Designing a Minibinder for a Helix and Strand Surface of Aspartate Kinase

This site on an aspartate kinase from an unclassified bacterium poses a problem of mixed chemistry. Hydrophobic side chains from a helix and nearby strands lie among acidic and basic residues, so a binder must cover nonpolar surface without stranding polar groups away from water. All complexes described here are computed models, and every binding outcome is a prediction drawn from them rather than a measurement.

Target sequence: MTGKIAVGGITRKDGLVLVRVLGAKPGQGLAGRALSSLGLKGINIVCVTSFWDEEGLNNISVAVDKRDLDQALGILQEVSENLQARAIKFQKGCSAISIYGPHFSEQPAIAGTIFDATSRVGVDILLISTSFSTVSFVTNEDQADAAVTELHESFRVP

Starting minibinder, 94 residues: GKVEYVAEETFEIDAKNLREALKKIDRKFFKKHSKLKAISRNAVKIPDPAPGEPDYLYNLKVKDDDDKYIVMLDIKKSGDKYSIEEYLVRIKKN

Backbone model:
Amino acid sequence: MTGKIAVGGITRKDGLVLVRVLGAKPGQGLAGRALSSLGLKGINIVCVTSFWDEEGLNNISVAVDKRDLDQALGILQEVSENLQARAIKFQKGCSAISIYGPHFSEQPAIAGTIFDATSRVGVDILLISTSFSTVSFVTNEDQADAAVTELHESFRVP
Amino acid sequence: GKVEYVAEETFEIDAKNLREALKKIDRKFFKKHSKLKAISRNAVKIPDPAPGEPDYLYNLKVKDDDDKYIVMLDIKKSGDKYSIEEYLVRIKKN
């Protein structure tokens, strides 16, 4: 008998692009400026993460619909220039996979299960984001089928 | 500003190190785009890249009389070979 964690569902959104702004000085509000600027233009952010790298610099990654790439890239290039970030890049051909359910705070092994599952099938996690009821990650679109299949085997899904 | 994709190119170069590779990339770019002038250059190493991710990013900002552009280069190193995906993007004024 497997002790699979029950979840509410697994969803998938294809046709995404990932845009990254790398190497901004700390204390410049990179995430706030990027998200505010995108939000003011009505760009839906499917996933976002930010982190400090080993040099102490700020980095942000956002996933948006491919139809929004031109506008998002222009906005984020301006943010990057204003904050003197080291680089900006984009990557097409991405998918977001989300696992959702009530009471994820009561299910501490969900992230570990996702990482174990994706590792077993060699799926790259390009960005991972968690919320109250959802864990979402971004991967290459050509790896999304394998990821979804393995996740359905790793969780109890209705 | 809004951006416009002008060109994409994938190519390989031989180089002993990143510095030599960037010099060759610059020479190739400006030979092809002789009317564009460099504004700035930044190269960033990607820590612990996934197998499908580049090892380095190179952003080359350029301009002509009318517009500014950013050249975004994803660089993957394999021995003395550097594989490059190059995107030339025009930055439009608001």
């Amino acid at each position: 008998m497997t002790g699979k964690i029950a979840v509410g569902g697994i969803t998938r959104k294809d046709g995404l692009v990932l845009v990254r702004v790398l190497g901004a000085k700390p204390g410049q509000g990179l995430a706030g400026r990027a998200l505010s600027s995108l939000g003011l233009k009505g760009i839906n952010i499917v996933c976002v993460t930010s982190f400090w790298d080993e040099e102490g610099l700020n980095n942000i990654s956002v996933a948006v619909d491919k139809r929004d790439l031109d506008q998002a890239l222009g906005i984020l290039q301006e943010v990057s220039e204003n904050l003197q970030a080291r680089a900006i890049k984009f990557q097409k051909g991405c998918s977001a996979i989300s696992i959702y359910g009530p009471h994820f705070s009561e299910q501490p092994a969900i992230a570990g299960t996702i990482f174990d599952a994706t590792s077993r099938v060699g799926v790259d996690i390009l960005l991972i984001s968690t919320s109250f009821s959802t864990v979402s990650f971004v991967t290459n679109e050509d790896q999304a089928d394998a990821a979804v299949t393995e996740l359905h085997e790793s969780f109890r899904v209705p | 500003g809004k951006v416009e994709y002008v060109a994409e190119e994938t190519f390989e170069i031989d180089a002993k190190n990143l510095r030599e590779a960037l010099k060759k990339i610059d020479r190739k770019f400006f030979k092809k785009h002789s009317k564009l002038k460099a504004i700035s250059r930044n190269a960033v190493k990607i820590p612990d890249p996934a197998p499908g991710e580049p090892d380095y990013l190179y952003n080359l900002k350029v301009k002509d009389d009318d517009d500014k552009y950013i050249v975004m280069l994803d660089i993957k190193k394999s021995g003395d070979k550097y594989s490059i995906e190059e995107y030339l993007v025009r930055i439009k004024k608001n």

At the outset, the binder's first strand meets the target helix at Leu69, Asp70 and Leu73. Its other strands cover target residues Arg86 to Phe90, and a loop reaches target Arg20, Asp124 and Leu126. Each step mutates the working design, the best so far, and mutations carry forward only if the variant ranks better.

1. A50G ranks worse than the starting design. Binder loop residue Ala50 rests against target Asp124, whereas glycine makes no steady contact, and binder Glu53 also loses target Leu126. Removing the methyl group probably costs surface and loosens the loop.

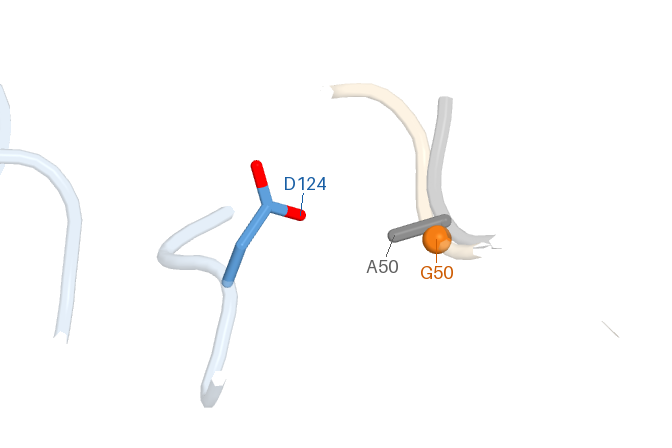
A50G beside target Asp124, with the old side chain in gray, the new in orange and target residues in blue. Throughout, dashed lines are the polar contacts of just the one model drawn; some don't hold up in repeat predictions, and the text doesn't count them.

2. Y5K, K32N and Y87Q together greatly reduce predicted binding. Binder Tyr5, on strand 1, had covered target Leu69, Asp70, Leu73 and Phe90, with binder Tyr87 also meeting Phe90; the variant cannot be placed reliably. Since the binder's helical Lys32 had no steady contact, the likelier cause is replacing rings with flexible polar chains over a hydrophobic patch.

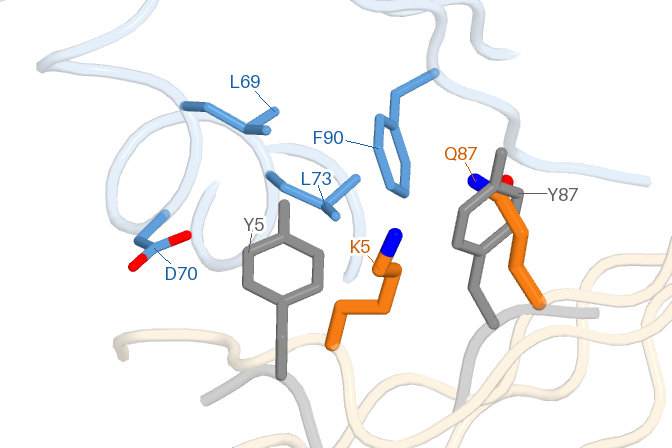
Y5K and Y87Q with target Leu69, Asp70, Leu73 and Phe90.

3. Y5F with D66K is strongly favored by the calculation and becomes the working design. Binder Phe5 keeps target Leu69, Leu73 and Phe90. Nearby, binder Val3 gains a backbone-to-backbone hydrogen bond with target Asp70, and binder Lys2 reaches target Gln71. Shedding the hydroxyl may let the strand settle closer, although the loop mutation at 66, which makes no steady contact, could also contribute.

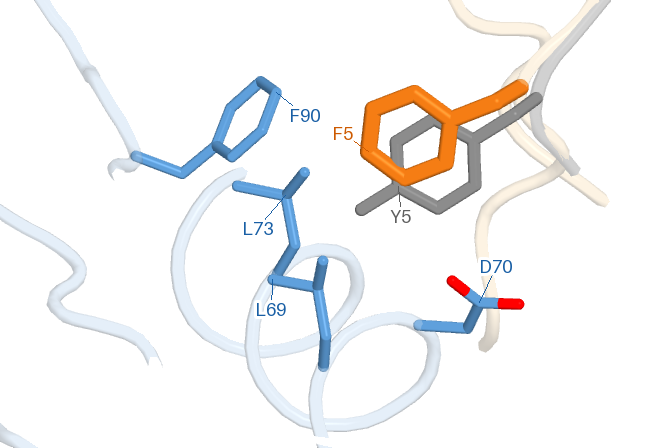
Y5F with target Leu69, Asp70, Leu73 and Phe90.

4. The combination F5E, N42E and N59S ranks far worse. No dependable pose emerges. A carboxylate replaces the ring on the hydrophobic patch, close to acidic target Asp70, while serine may be too short for binder Asn59's hydrogen bond to the target Ile88 backbone. Binder Asn42 had touched target Arg86, so any of these mutations could matter.

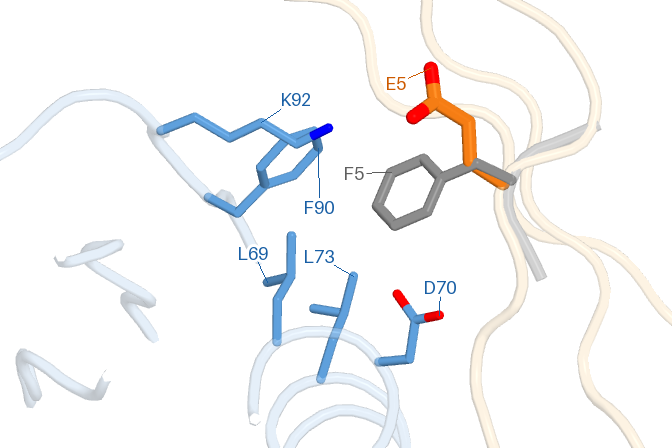
F5E laid onto the earlier pose, with target Leu69, Asp70, Leu73 and Phe90.

5. Y87F leaves predicted binding essentially unchanged, and the working design retains Tyr87. Either ring on binder strand 5 lies against target Phe90, suggesting that the hydroxyl adds little here.

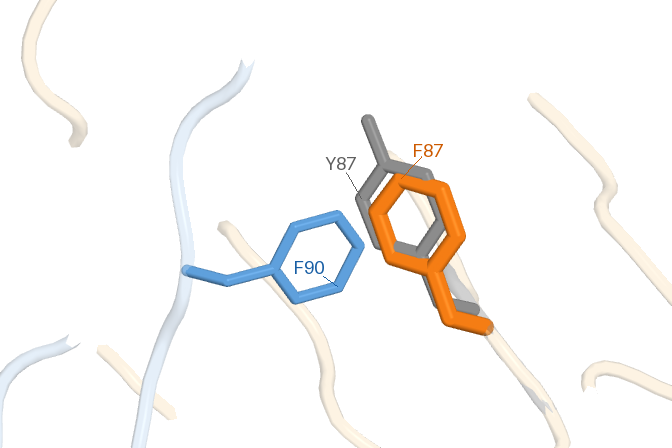
Y87F beside target Phe90.

6. A variant carrying F5I, L57M and M72I is inferior by the score. Binder Ile5 keeps target Leu69 and Phe90 but loses Leu73, which binder Ile72 picks up; Met57 preserves the contact with target Lys89. Despite gains elsewhere, the salt bridge from binder Asp74 to Lys89 disappears, as do contacts with target Gln71 and Gln77. The branched replacements may seat the sheet differently.

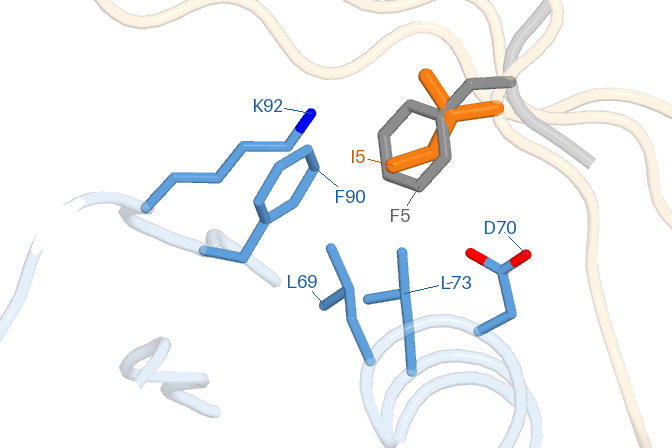
F5I with target Leu69, Asp70, Leu73 and Phe90.

7. V3M, N59L and M72V are heavily disfavored as a set. The binder's placement becomes uncertain. Leucine cannot reproduce Asn59's side-chain hydrogen bond to target Ile88, valine has less reach than Met72 toward target Ile88 and Phe90, and methionine may crowd the target helix where Val3 met Asp70 and Leu73.

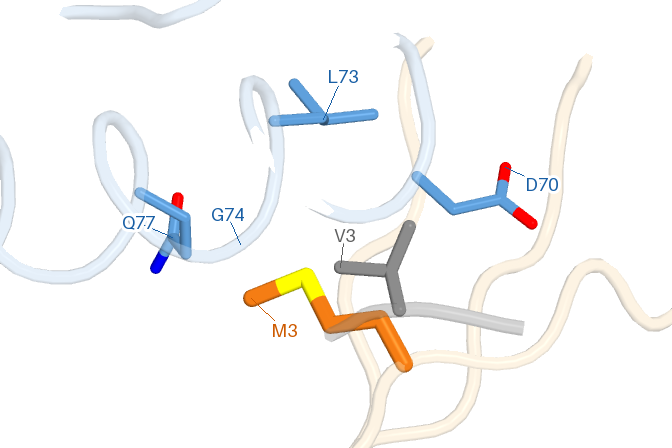
V3M laid onto the earlier pose, with target Asp70, Leu73, Gly74 and Gln77.

8. With G1Y, V3N and F5L, predicted binding falls sharply. Binder Tyr1 finds no steady partner, and Asn3 preserves the backbone bond to target Asp70. Binder Leu5 retains only target Phe90, losing Leu69 and Leu73, which suggests that leucine spans this patch less well than a ring. More distant contacts with target Ala87, Asp124 and Leu126 also vanish, though others form with Leu22 and Lys92.

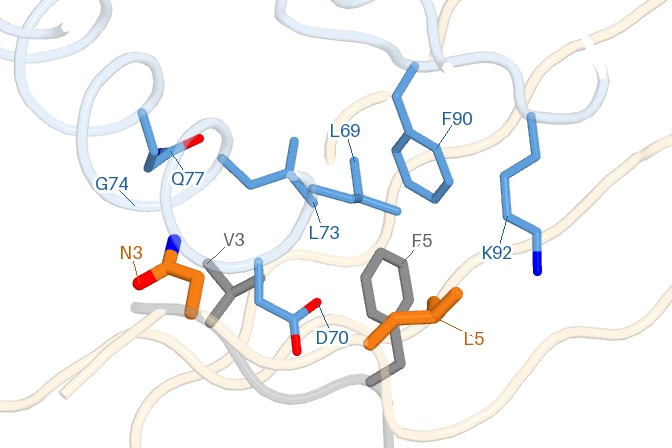
V3N and F5L with target Leu69, Asp70, Leu73, Gly74 and Phe90.

9. D26E, N42E and M72N rank far worse together. The model yields no trustworthy arrangement. Binder Met72, on strand 4, had lain against target Ile88 and Phe90, nonpolar surroundings that probably suit asparagine poorly. The binder's helical Asp26 had no steady contact, but N42E alters a neighbor of target Arg86 and may share responsibility.

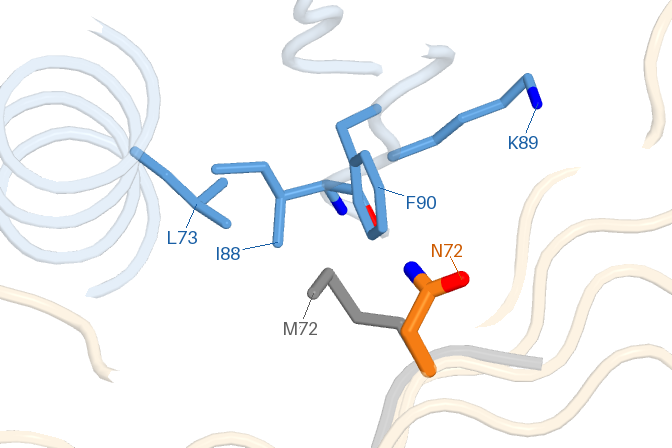
M72N laid onto the earlier pose, with target Leu73, Ile88, Lys89 and Phe90.

10. K2S improves predicted binding and joins the working design. Binder Lys2 had leaned on target Asp70 and Gln71, whereas Ser2 forms a hydrogen bond to the Asp70 backbone. A short polar residue appears to secure this end of strand 1 better than a long, mobile cation, even beside an acidic residue.

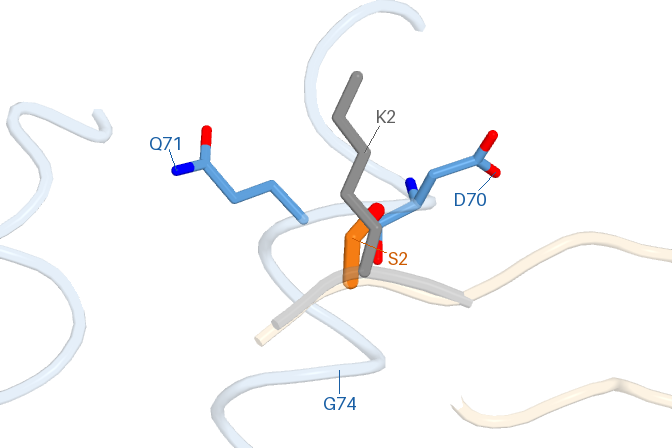
K2S with target Asp70, Gln71 and Gly74.

11. The calculation strongly disfavors L57G, K61S and M72N. No reliable complex results. Binder Leu57 had contacted target Ala87 and Lys89, Met72 had covered target Leu73, Ile88 and Phe90, and Lys61 had only grazed target Gln77 and Glu81. Stripping nonpolar side chains from binder strands 3 and 4 plausibly hollows out the interface.

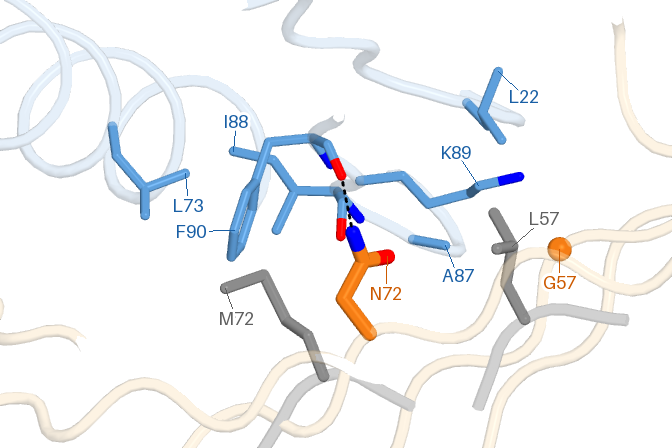
M72N and L57G with target Leu22, Leu73 and Ala87 to Phe90.

12. P47K, L57A and N59S give a design far inferior by the score. Binder Lys47 reaches target Glu54, and new contacts form with target Leu22 and Gln77. However, binder Ala57 and Ser59 merely brush the surface, and the hydrogen bond to target Ile88 is gone. The gains apparently cannot offset shortening these central side chains.

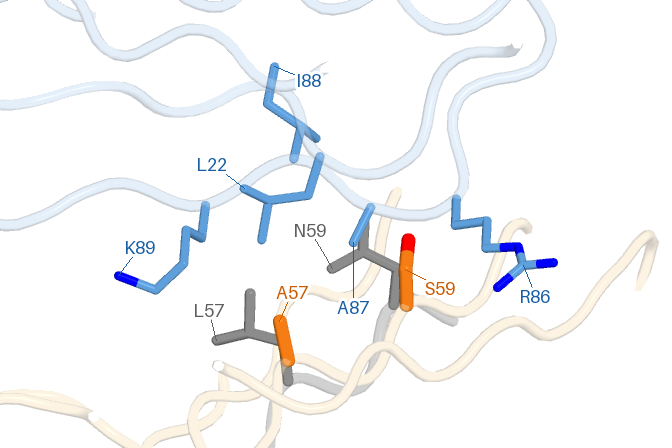
N59S and L57A with target Leu22 and Arg86 to Lys89.

13. P51K with D74W ranks far worse. The variant has no well-defined pose. Tryptophan cannot replace the salt bridge between binder Asp74 and target Lys89, and its bulk may obstruct the approach. Binder Pro51 had scarcely met target Asp124, but its rigidity could help shape the loop.

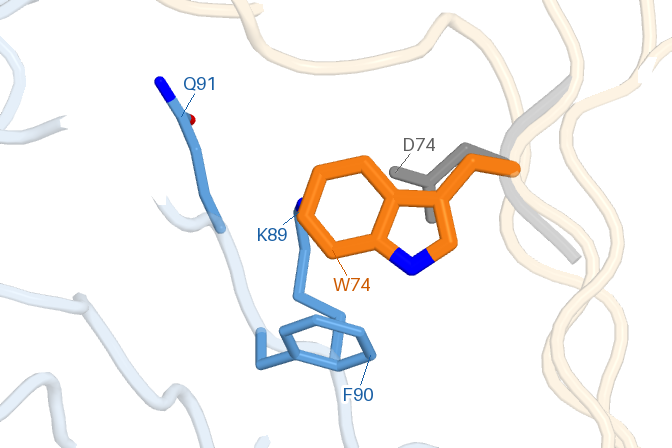
D74W laid onto the earlier pose, with target Lys89, Phe90 and Gln91.

14. N59D, K61Y and I70A reduce predicted binding by a wide margin. Again the placement is unresolved. Aspartate lacks the amide donor of binder Asn59, so it probably cannot maintain the bond to the target Ile88 backbone. Binder Lys61 and Ile70 had made only glancing contacts, though their contributions cannot be separated.

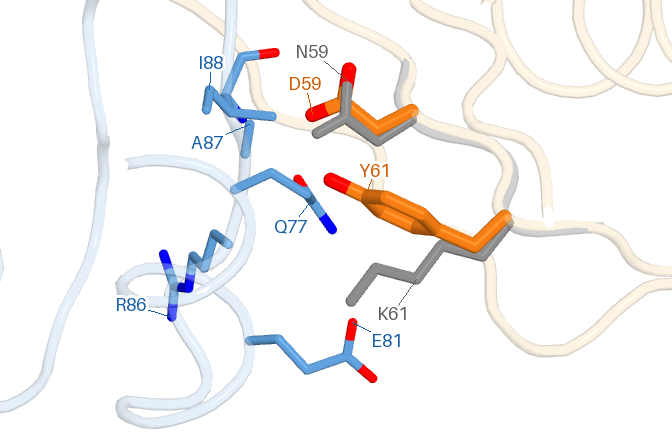
N59D and K61Y laid onto the earlier pose, with target Gln77, Glu81 and Arg86 to Ile88.

15. Pairing G1S with D74A is strongly disfavored. Binder Ser1 gains a hydrogen bond to target Glu78, but Ser2 loses its bond to target Asp70, and Ala74 gives up the salt bridge to target Lys89. Either loss, or both, may outweigh the new terminal contact.

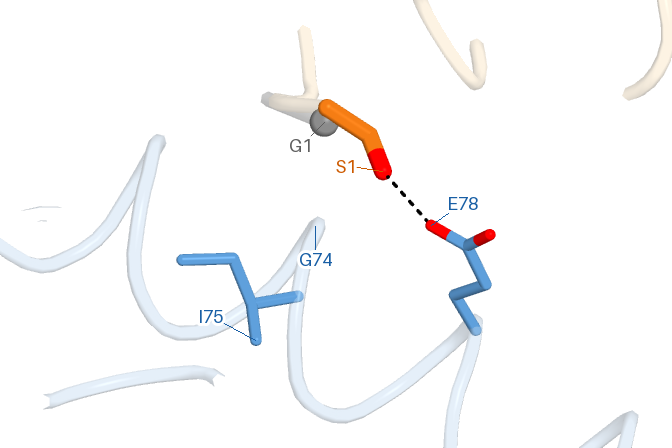
G1S with target Gly74, Ile75 and Glu78.

16. I46L, L57V and K92L are together superior by the score and enter the working design. Binder Leu46 reaches target Leu22, where isoleucine had no steady contact, and Val57 trades target Ala87 for Leu22 while keeping Lys89. In the binder loop, Pro47 now meets target Phe51 and Asp53, and the Gly52 backbone hydrogen-bonds to target Asp124. Binder position 92 still has no steady partner, so better seating of the loop is a plausible explanation, although no mutation is tested alone.

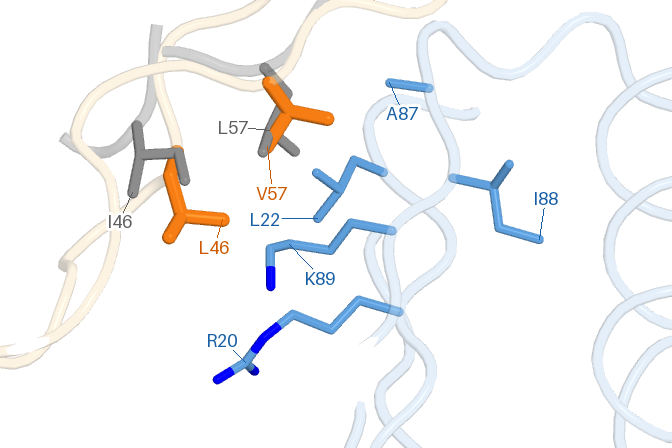
L57V and I46L with target Arg20, Leu22 and Ala87 to Lys89.

The best design overall carries K2S, Y5F, I46L, L57V, D66K and K92L. It ranks far better than the starting design, and its interface is predicted with confidence.

Final sequence: GSVEFVAEETFEIDAKNLREALKKIDRKFFKKHSKLKAISRNAVKLPDPAPGEPDYVYNLKVKDDKDKYIVMLDIKKSGDKYSIEEYLVRILKN

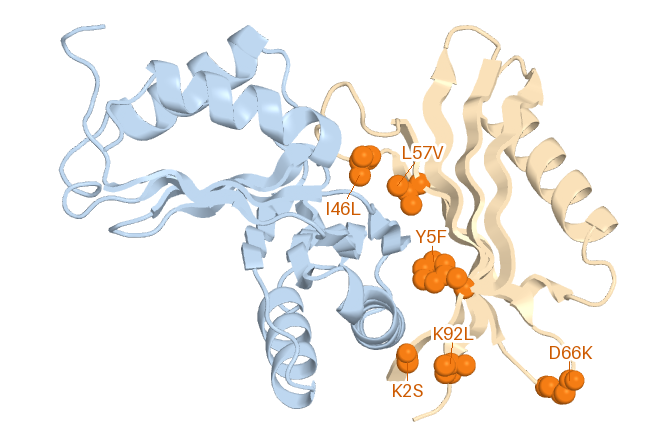
The final complex, with the target in pale blue, the binder in pale orange and side chains that differ from the start as orange spheres.

The predictions favor a hydrophobic center, with binder Phe5, Met72 and an aromatic ring at 87 gathered around target Phe90, and Val3 and Phe5 against the target helix. Around it they favor specific polar partners: binder Ser2 and the Val3 backbone for the target Asp70 backbone, Asn59 for the target Ile88 backbone, and the acidic Asp74 and Glu53 for target Lys89 and Arg20, respectively. Aliphatic side chains at binder positions 46 and 57 cover target Leu22, and alanine is preferred to glycine at 50.

The calculation disfavors designs with charged or aliphatic residues at binder position 5, asparagine at 72, glycine or alanine at 57, or replacements for Asn59 and Asp74. These cautions come from combined mutations and so remain inferences, but they suggest that this target is best served by keeping its nonpolar patch covered and the surrounding polar groups paired.